Q: The target is an HMA domain-containing protein from rosids: MKQKIVIKVQMNCQKCRTKALKVVASANGVNFLGLEGDDKDKVVVIGDGMDAVKLINCLRKKVGHSDIISLGEVEAK

The starting nanobody, numbered sequentially along its chain, is: QVQLVESGGALVQPGGSLRLSCAASGFTLSGSVVRWYRQAPGKEREWVAGMAILIGDTSYEDSVKGRFTISRDDARNTVYLQMNSLKPEDTAVYYCNVGGYYDYWGQGTQVTVSS

The predicted pose of the binder on its target:
């Protein structure tokens, strides 16, 4: 089962953005990461067996205010 | 026509070096996490190294740190695994895995480290 998580993260600088992406890249099960939104303030994460609660808590602790915008299953093809 | 093709596997002596390639066609590696795995006969497949393409962040299994380096060539849409100081325990079929909406696997390339 693949999940897609979109997280809005308070990232006011390139250094903060890089840190957010490294947190995501280090999380268990991550297969894809990207940035979306006009302000590039949404992190898109796709993977298997990810712990969304652990991920959002880690982003809040290490980076800044973070909210899950969407969480759902995606078709694997 | 999506394809992953590994290449570069060979027979080498202990202490030798090889560079493996994982060439992707039919899609771009932009946001993917690319991983190398290996499987020795009679053993489970094990993770070796990975790269989050978007940021270039790399990670390695402890037994290969300092000896193996994952890199990329965006123009060729290819990821490499440079293997130095090879040991007999590195003998395995090496697989490239590219993650995303779809998981893609190559067919594998044989690396044999032997006198």
């Amino acid at each position: 089962m693949k999940q897609k998580i979109v997280i809005k993260v308070q990232m006011n600088c390139q250094k903060c953005r890089t840190k957010a992406l490294k947190v995501v890249a280090s999380a268990n099960g991550v297969n894809f990461l990207g940035l979306e939104g006009d302000d590039k303030d949404k992190v898109v994460v796709i993977g298997d067996g990810m712990d969304a609660v652990k991920l959002i808590n880690c982003l809040r602790k290490k980076v800044g205010h973070s909210d899950i915008i969407s969480l759902g299953e995606v078709e694997a093809k | 026509q999506v394809q992953l093709v590994e290449s570069g596997g060979a027979l080498v002596q202990p202490g030798g070096s090889l560079r493996l390639s994982c060439a992707a066609s039919g899609f771009t590696l932009s946001g993917s996490v690319v991983r190398w795995y290996r499987q020795a006969p009679g053993k489970e497949r094990e993770w070796v190294a990975g790269m989050a393409i978007l940021i270039g962040d790399t990670s390695y299994e402890d037994s290969v740190k300092g000896r193996f380096t994952i890199s990329r060539d965006d123009a060729r849409n290819t990821v490499y695994l440079q293997m130095n100081s090879l040991k007999p325990e590195d003998t395995a079929v090496y697989y490239c895995n590219v993650g995303g909406y779809y998981d893609y696997w190559g067919q594998g390339t044989q690396v044999t480290v032997s006198s």

A: All structures and binding effects here are computed rather than measured, and may be mistaken.

Q: What does Y to N at binder position 101, in CDR3, do?

A: The tyrosine hydrogen-bonds to target K4 and rests against target I46. Replacing it brings a large predicted loss, and no reliable pose emerges. Asparagine is probably too short to do both jobs.

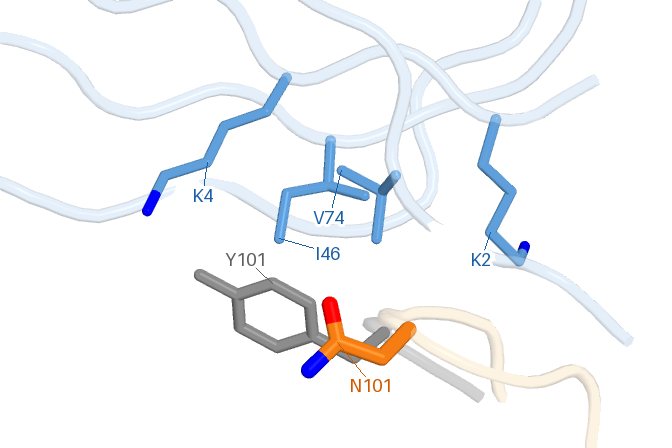
Y to N at 101 near target K4 and I46, with the old side chain gray, the new orange and target residues blue. Throughout, dashed lines are the polar contacts of just the one model drawn; only those that persist from model to model count as bonds in the text.

Q: And G to F at 31, in CDR1?

A: The glycine's backbone hydrogen-bonds to that of target L33. Predicted binding is sharply reduced, and the mutant cannot be placed with confidence. A rigid ring may fit poorly beside this target strand.

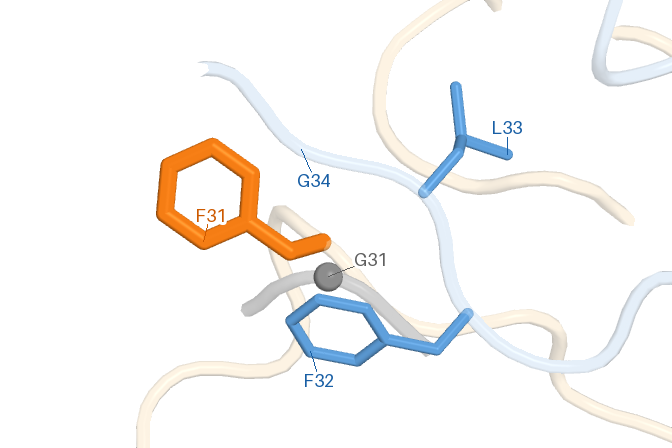
G to F at 31, beside target F32, L33 and G34.

Q: What about G to D there?

A: Starting from the same backbone pairing, this change is expected to hurt. Aspartate keeps the bond and adds contact with target F32 and G34, but its charge may be unwelcome near target E36.

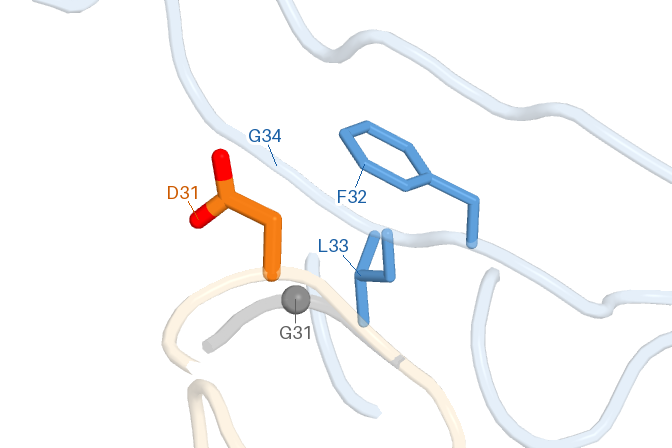
G to D at 31, with target F32, L33 and G34.

Q: How does G to F at 99, in CDR3, fare?

A: The glycine only grazes target N31. The mutant is far inferior by the score and has no dependable pose, perhaps because the ring lacks room.

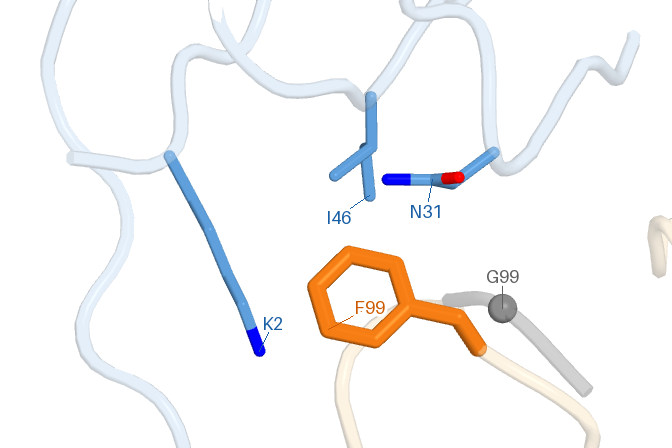
G to F at 99, near target K2, N31 and I46.

Q: What follows from I to V at 55, in CDR2?

A: The isoleucine lies against L21 and K22 of the target's helix. Valine is predicted to strengthen binding, so this mutant becomes the incumbent. Both contacts remain, binder D57 gains a salt bridge to target K22, and binder Y101 reaches target V74, while binder L54 leaves target L33 and G34. The smaller side chain may let the loop settle differently.

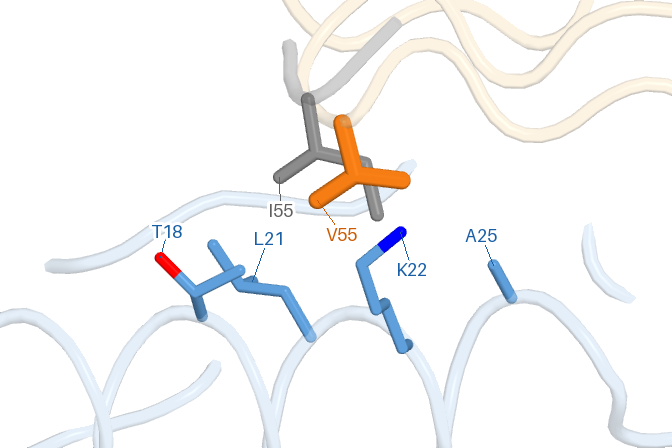
I to V at 55, facing target L21 and K22.

Q: Suppose G to R at 31 comes with L to I at 54?

A: The glycine pairs with target L33, and the leucine touches target L21. Predicted binding is improved, and both changes carry forward. Arginine keeps the backbone bond, lies along target F32 and G34, and forms a salt bridge with target E36. Isoleucine touches target L21 and L33. Charge pairing and better packing are both plausible causes, and the credit cannot be divided.

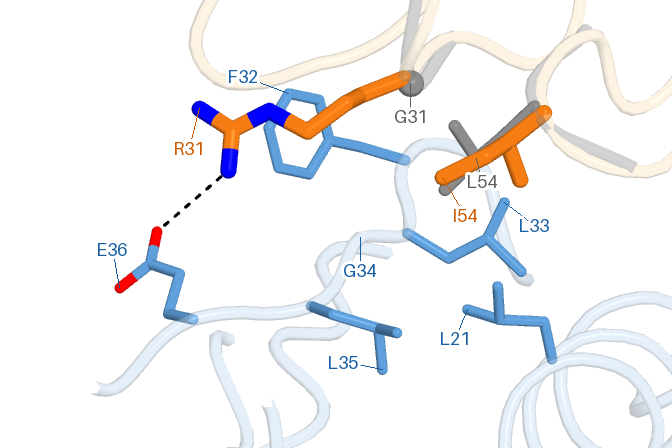
G to R at 31 and L to I at 54, with target L21, F32, L33 and E36.

Q: What about G to S at 99?

A: The glycine brushes target N31 and F32. Serine gives a predicted gain and joins the incumbent. It sits against target N31 and makes a backbone hydrogen bond to target K2, while binder D103 no longer lies near the like-charged target D48. A small side chain seems to fit where a ring does not.

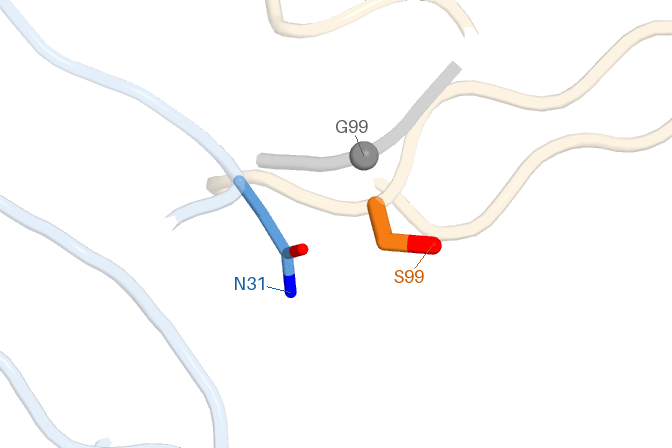
G to S at 99, beside target N31.

Q: And S to R at 32, with Y to Q at 102?

A: The serine in CDR1 skims target N31, and the tyrosine in CDR3 leans on target K77. Predicted binding is about unchanged, so the incumbent stays. Arginine meets target F32, while glutamine only grazes target K2 and K77. The effects could be small or could cancel.

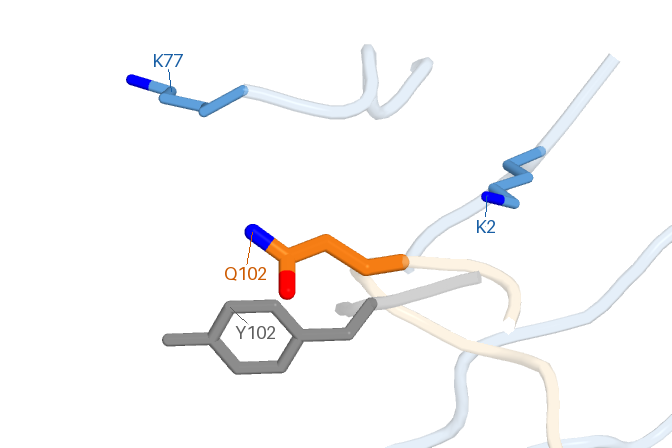
Y to Q at 102, near target K2 and K77.

Q: What if S to R at 32 accompanies S to G at 99?

A: Binder S32 skims target N31, while binder S99 rests on it and bonds to target K2. The mutant is roughly level by the score and is not kept. Glycine loses that bond, arginine meets target F32, and binder Y101 trades target F32 for V74. The new contacts may offset the lost ones.

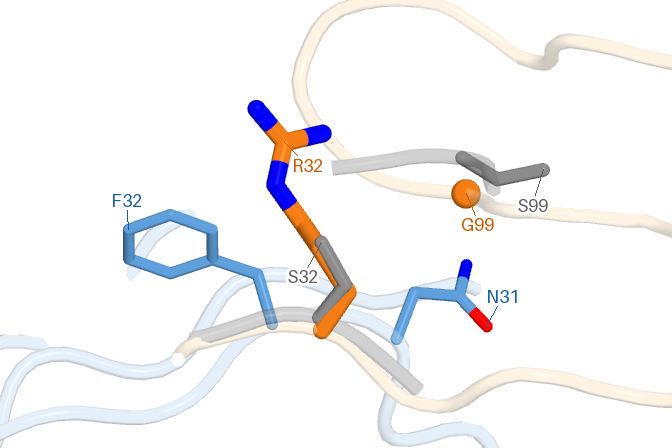
S to R at 32 and S to G at 99, with target N31 and F32.

Q: How does Y to N at 101 fare in this incumbent?

A: The tyrosine now touches target F32 as well as I46, and still bonds to target K4. Again the predicted loss is large. Asparagine makes only glancing contacts, suggesting that the ring's reach and surface matter.

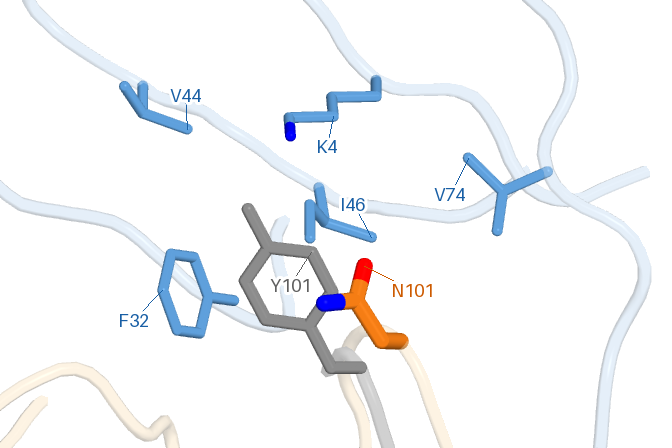
Y to N at 101, among target K4, F32 and I46.

Q: What about S to N at 32, plus V to Y at 33?

A: The serine skims target N31. The valine nestles against target V30 and N31, pairing backbones with the latter. The combination is expected to hurt badly. Yet tyrosine keeps those contacts and adds a hydrogen bond to the backbone of target A25, while asparagine grazes target N31 and F32. The contacts do not explain the result.

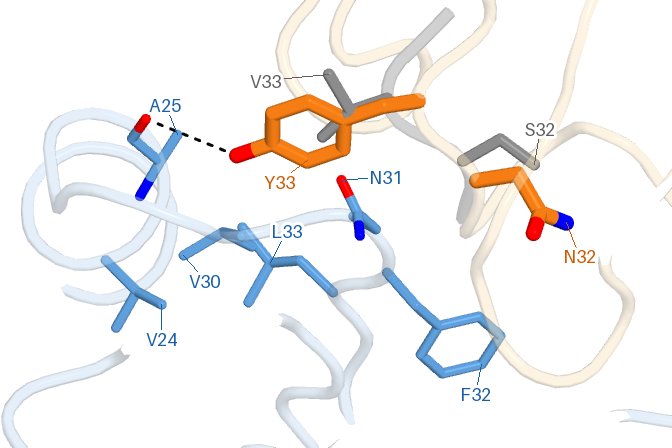
S to N at 32 and V to Y at 33, near target A25, V30, N31 and F32.

Q: And V to L at 33, with D to Q at 103?

A: The valine holds target V30 and N31, and the aspartate in CDR3 forms a salt bridge with target K2. Predicted binding is greatly reduced, with no trustworthy pose. Crowding at 33, the missing charge at 103, or both could be responsible.

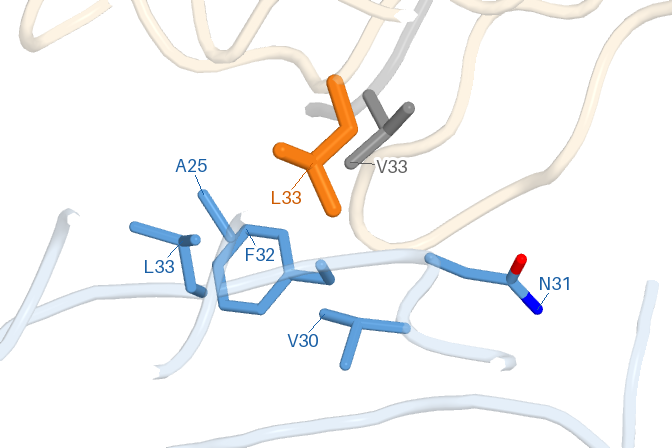
V to L at 33, beside target V30, N31 and F32.

Q: What happens with R to G at 31 and V to I at 55?

A: The arginine lies along target F32 to G34 and reaches target E36, while the valine touches target L21 and K22. Restoring the starting residues is predicted to weaken binding. Isoleucine keeps the helix contacts, but glycine retains only the backbone bond to target L33. The lost salt bridge may contribute, as may the extra bulk at 55.

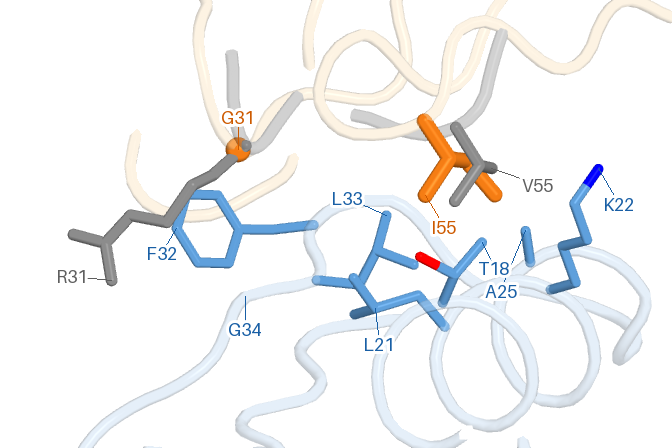
R to G at 31 and V to I at 55, with target L21, K22, F32 and L33.

Q: What does Y to Q at 102 do alone?

A: The tyrosine leans on target K77. Without it, predicted binding is essentially unchanged, and the incumbent stands. Glutamine merely brushes target K2, so the ring's contact appears dispensable.

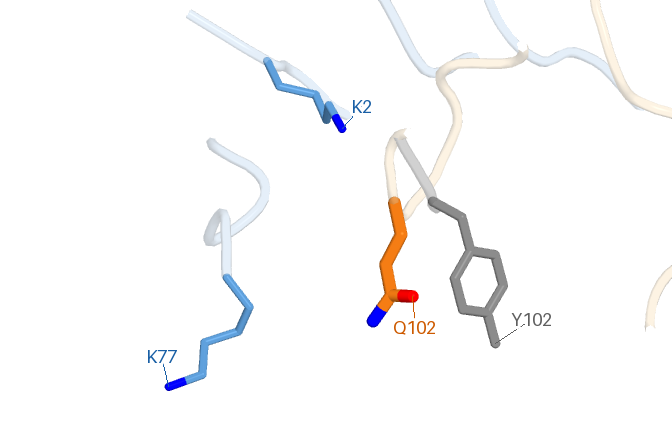
Y to Q at 102, with target K2 and K77.

Q: How about A to K at 52, in CDR2?

A: The alanine lightly touches target A25 and L33. Lysine brings a large predicted loss and finds no lasting partner. Binder I54 picks up target A25, but binder R31 loses its salt bridge, and binder V33 and R35 lose target V30. The long, charged side chain probably shifts the whole pose.

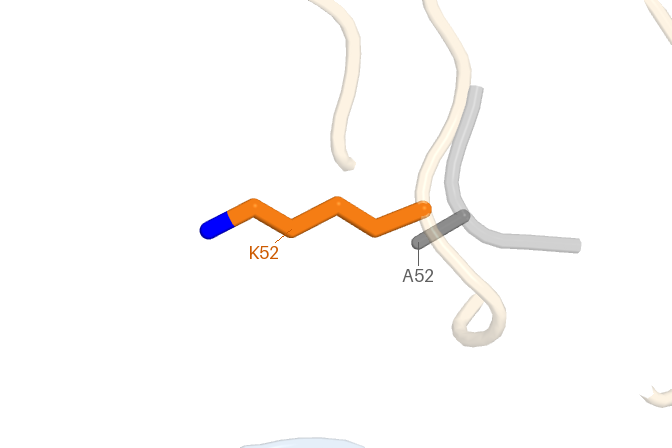
A to K at 52, with the old binder laid onto the new pose and no target residue close enough to draw.

Q: And V to Y at 55?

A: The valine sits against target L21 and K22. Tyrosine is far inferior by the score, and no convincing pose appears. Since valine also outranks isoleucine, space against the helix seems limited.

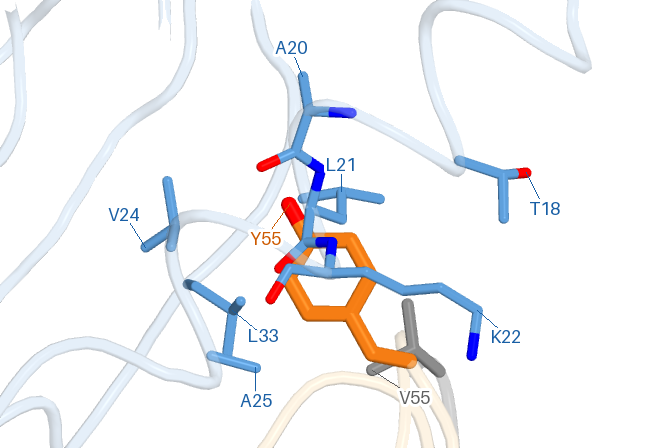
V to Y at 55, laid onto the earlier design's pose, near target L21, K22 and A25.

Q: What about S to D at 32, with G to D at 100?

A: The serine skims target N31, and the glycine in CDR3 makes a backbone hydrogen bond to target K2. Together the changes are predicted to weaken binding greatly. Binder D32 grazes target N31 and F32. Binder D100 loses the bond and lies on target F32, which binder Y101 leaves for target V74, while binder S99 gains a hydrogen bond to target K2. Charge against an aromatic ring may be costly, though neither change is isolated.

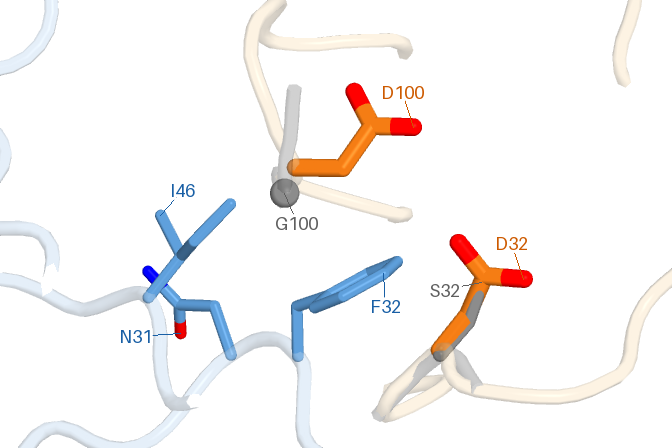
S to D at 32 and G to D at 100, near target N31, F32 and I46.

Q: What does D to Y at 103 do?

A: The aspartate pairs with target K2. Its replacement is expected to hurt severely. Tyrosine only brushes target A76 and K77, and binder G100 also loses its bond to target K2. The salt bridge likely helps hold CDR3 in place.

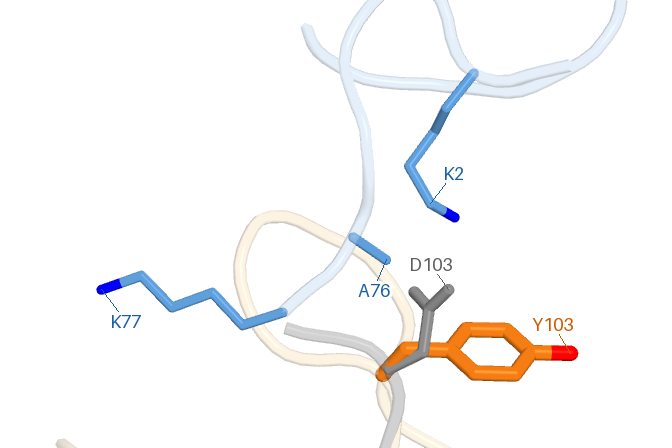
D to Y at 103, with target K2, A76 and K77.

Q: Which design is best overall?

A: The incumbent, with R31, I54, V55 and S99, is far superior to the start by the score, and its interface is confidently predicted. Its sequence is: QVQLVESGGALVQPGGSLRLSCAASGFTLSRSVVRWYRQAPGKEREWVAGMAIIVGDTSYEDSVKGRFTISRDDARNTVYLQMNSLKPEDTAVYYCNVSGYYDYWGQGTQVTVSS

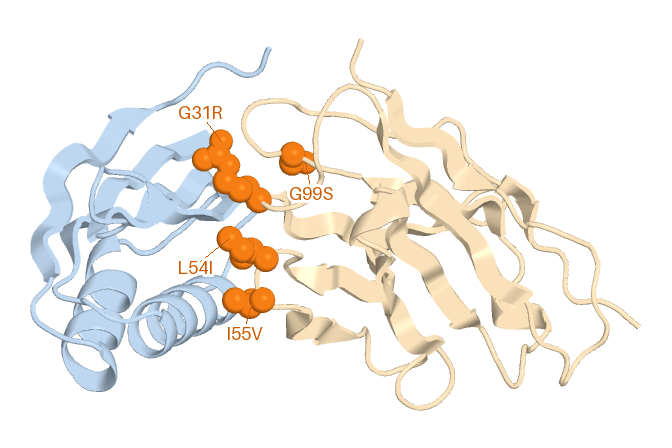
The final complex, with the target pale blue, the binder pale orange and side chains that differ from the start as orange spheres.

Q: What does this target want from a binder?

A: The predictions favor a CDR1 that pairs backbones with target N31 and L33, using binder V33 and R31. The arginine also reaches target E36, and binder R35 hydrogen-bonds to target V30 and N31. Against the target's helix, they favor compact hydrophobic side chains at binder 54 and 55, with binder D57 meeting target K22. In CDR3, they favor a small serine at 99, glycine at 100 and aspartate at 103 around target K2, plus tyrosine at 101 spanning target K4, F32 and I46. Binder 102 tolerates glutamine, and 32 appears to tolerate arginine.

They disfavor aromatic rings at binder 31, 55 and 99, aspartate at 31, lysine at 52, and giving up binder Y101 or D103. Larger residues at 33 and aspartate at 100 are also suspect, though they appear only in paired changes.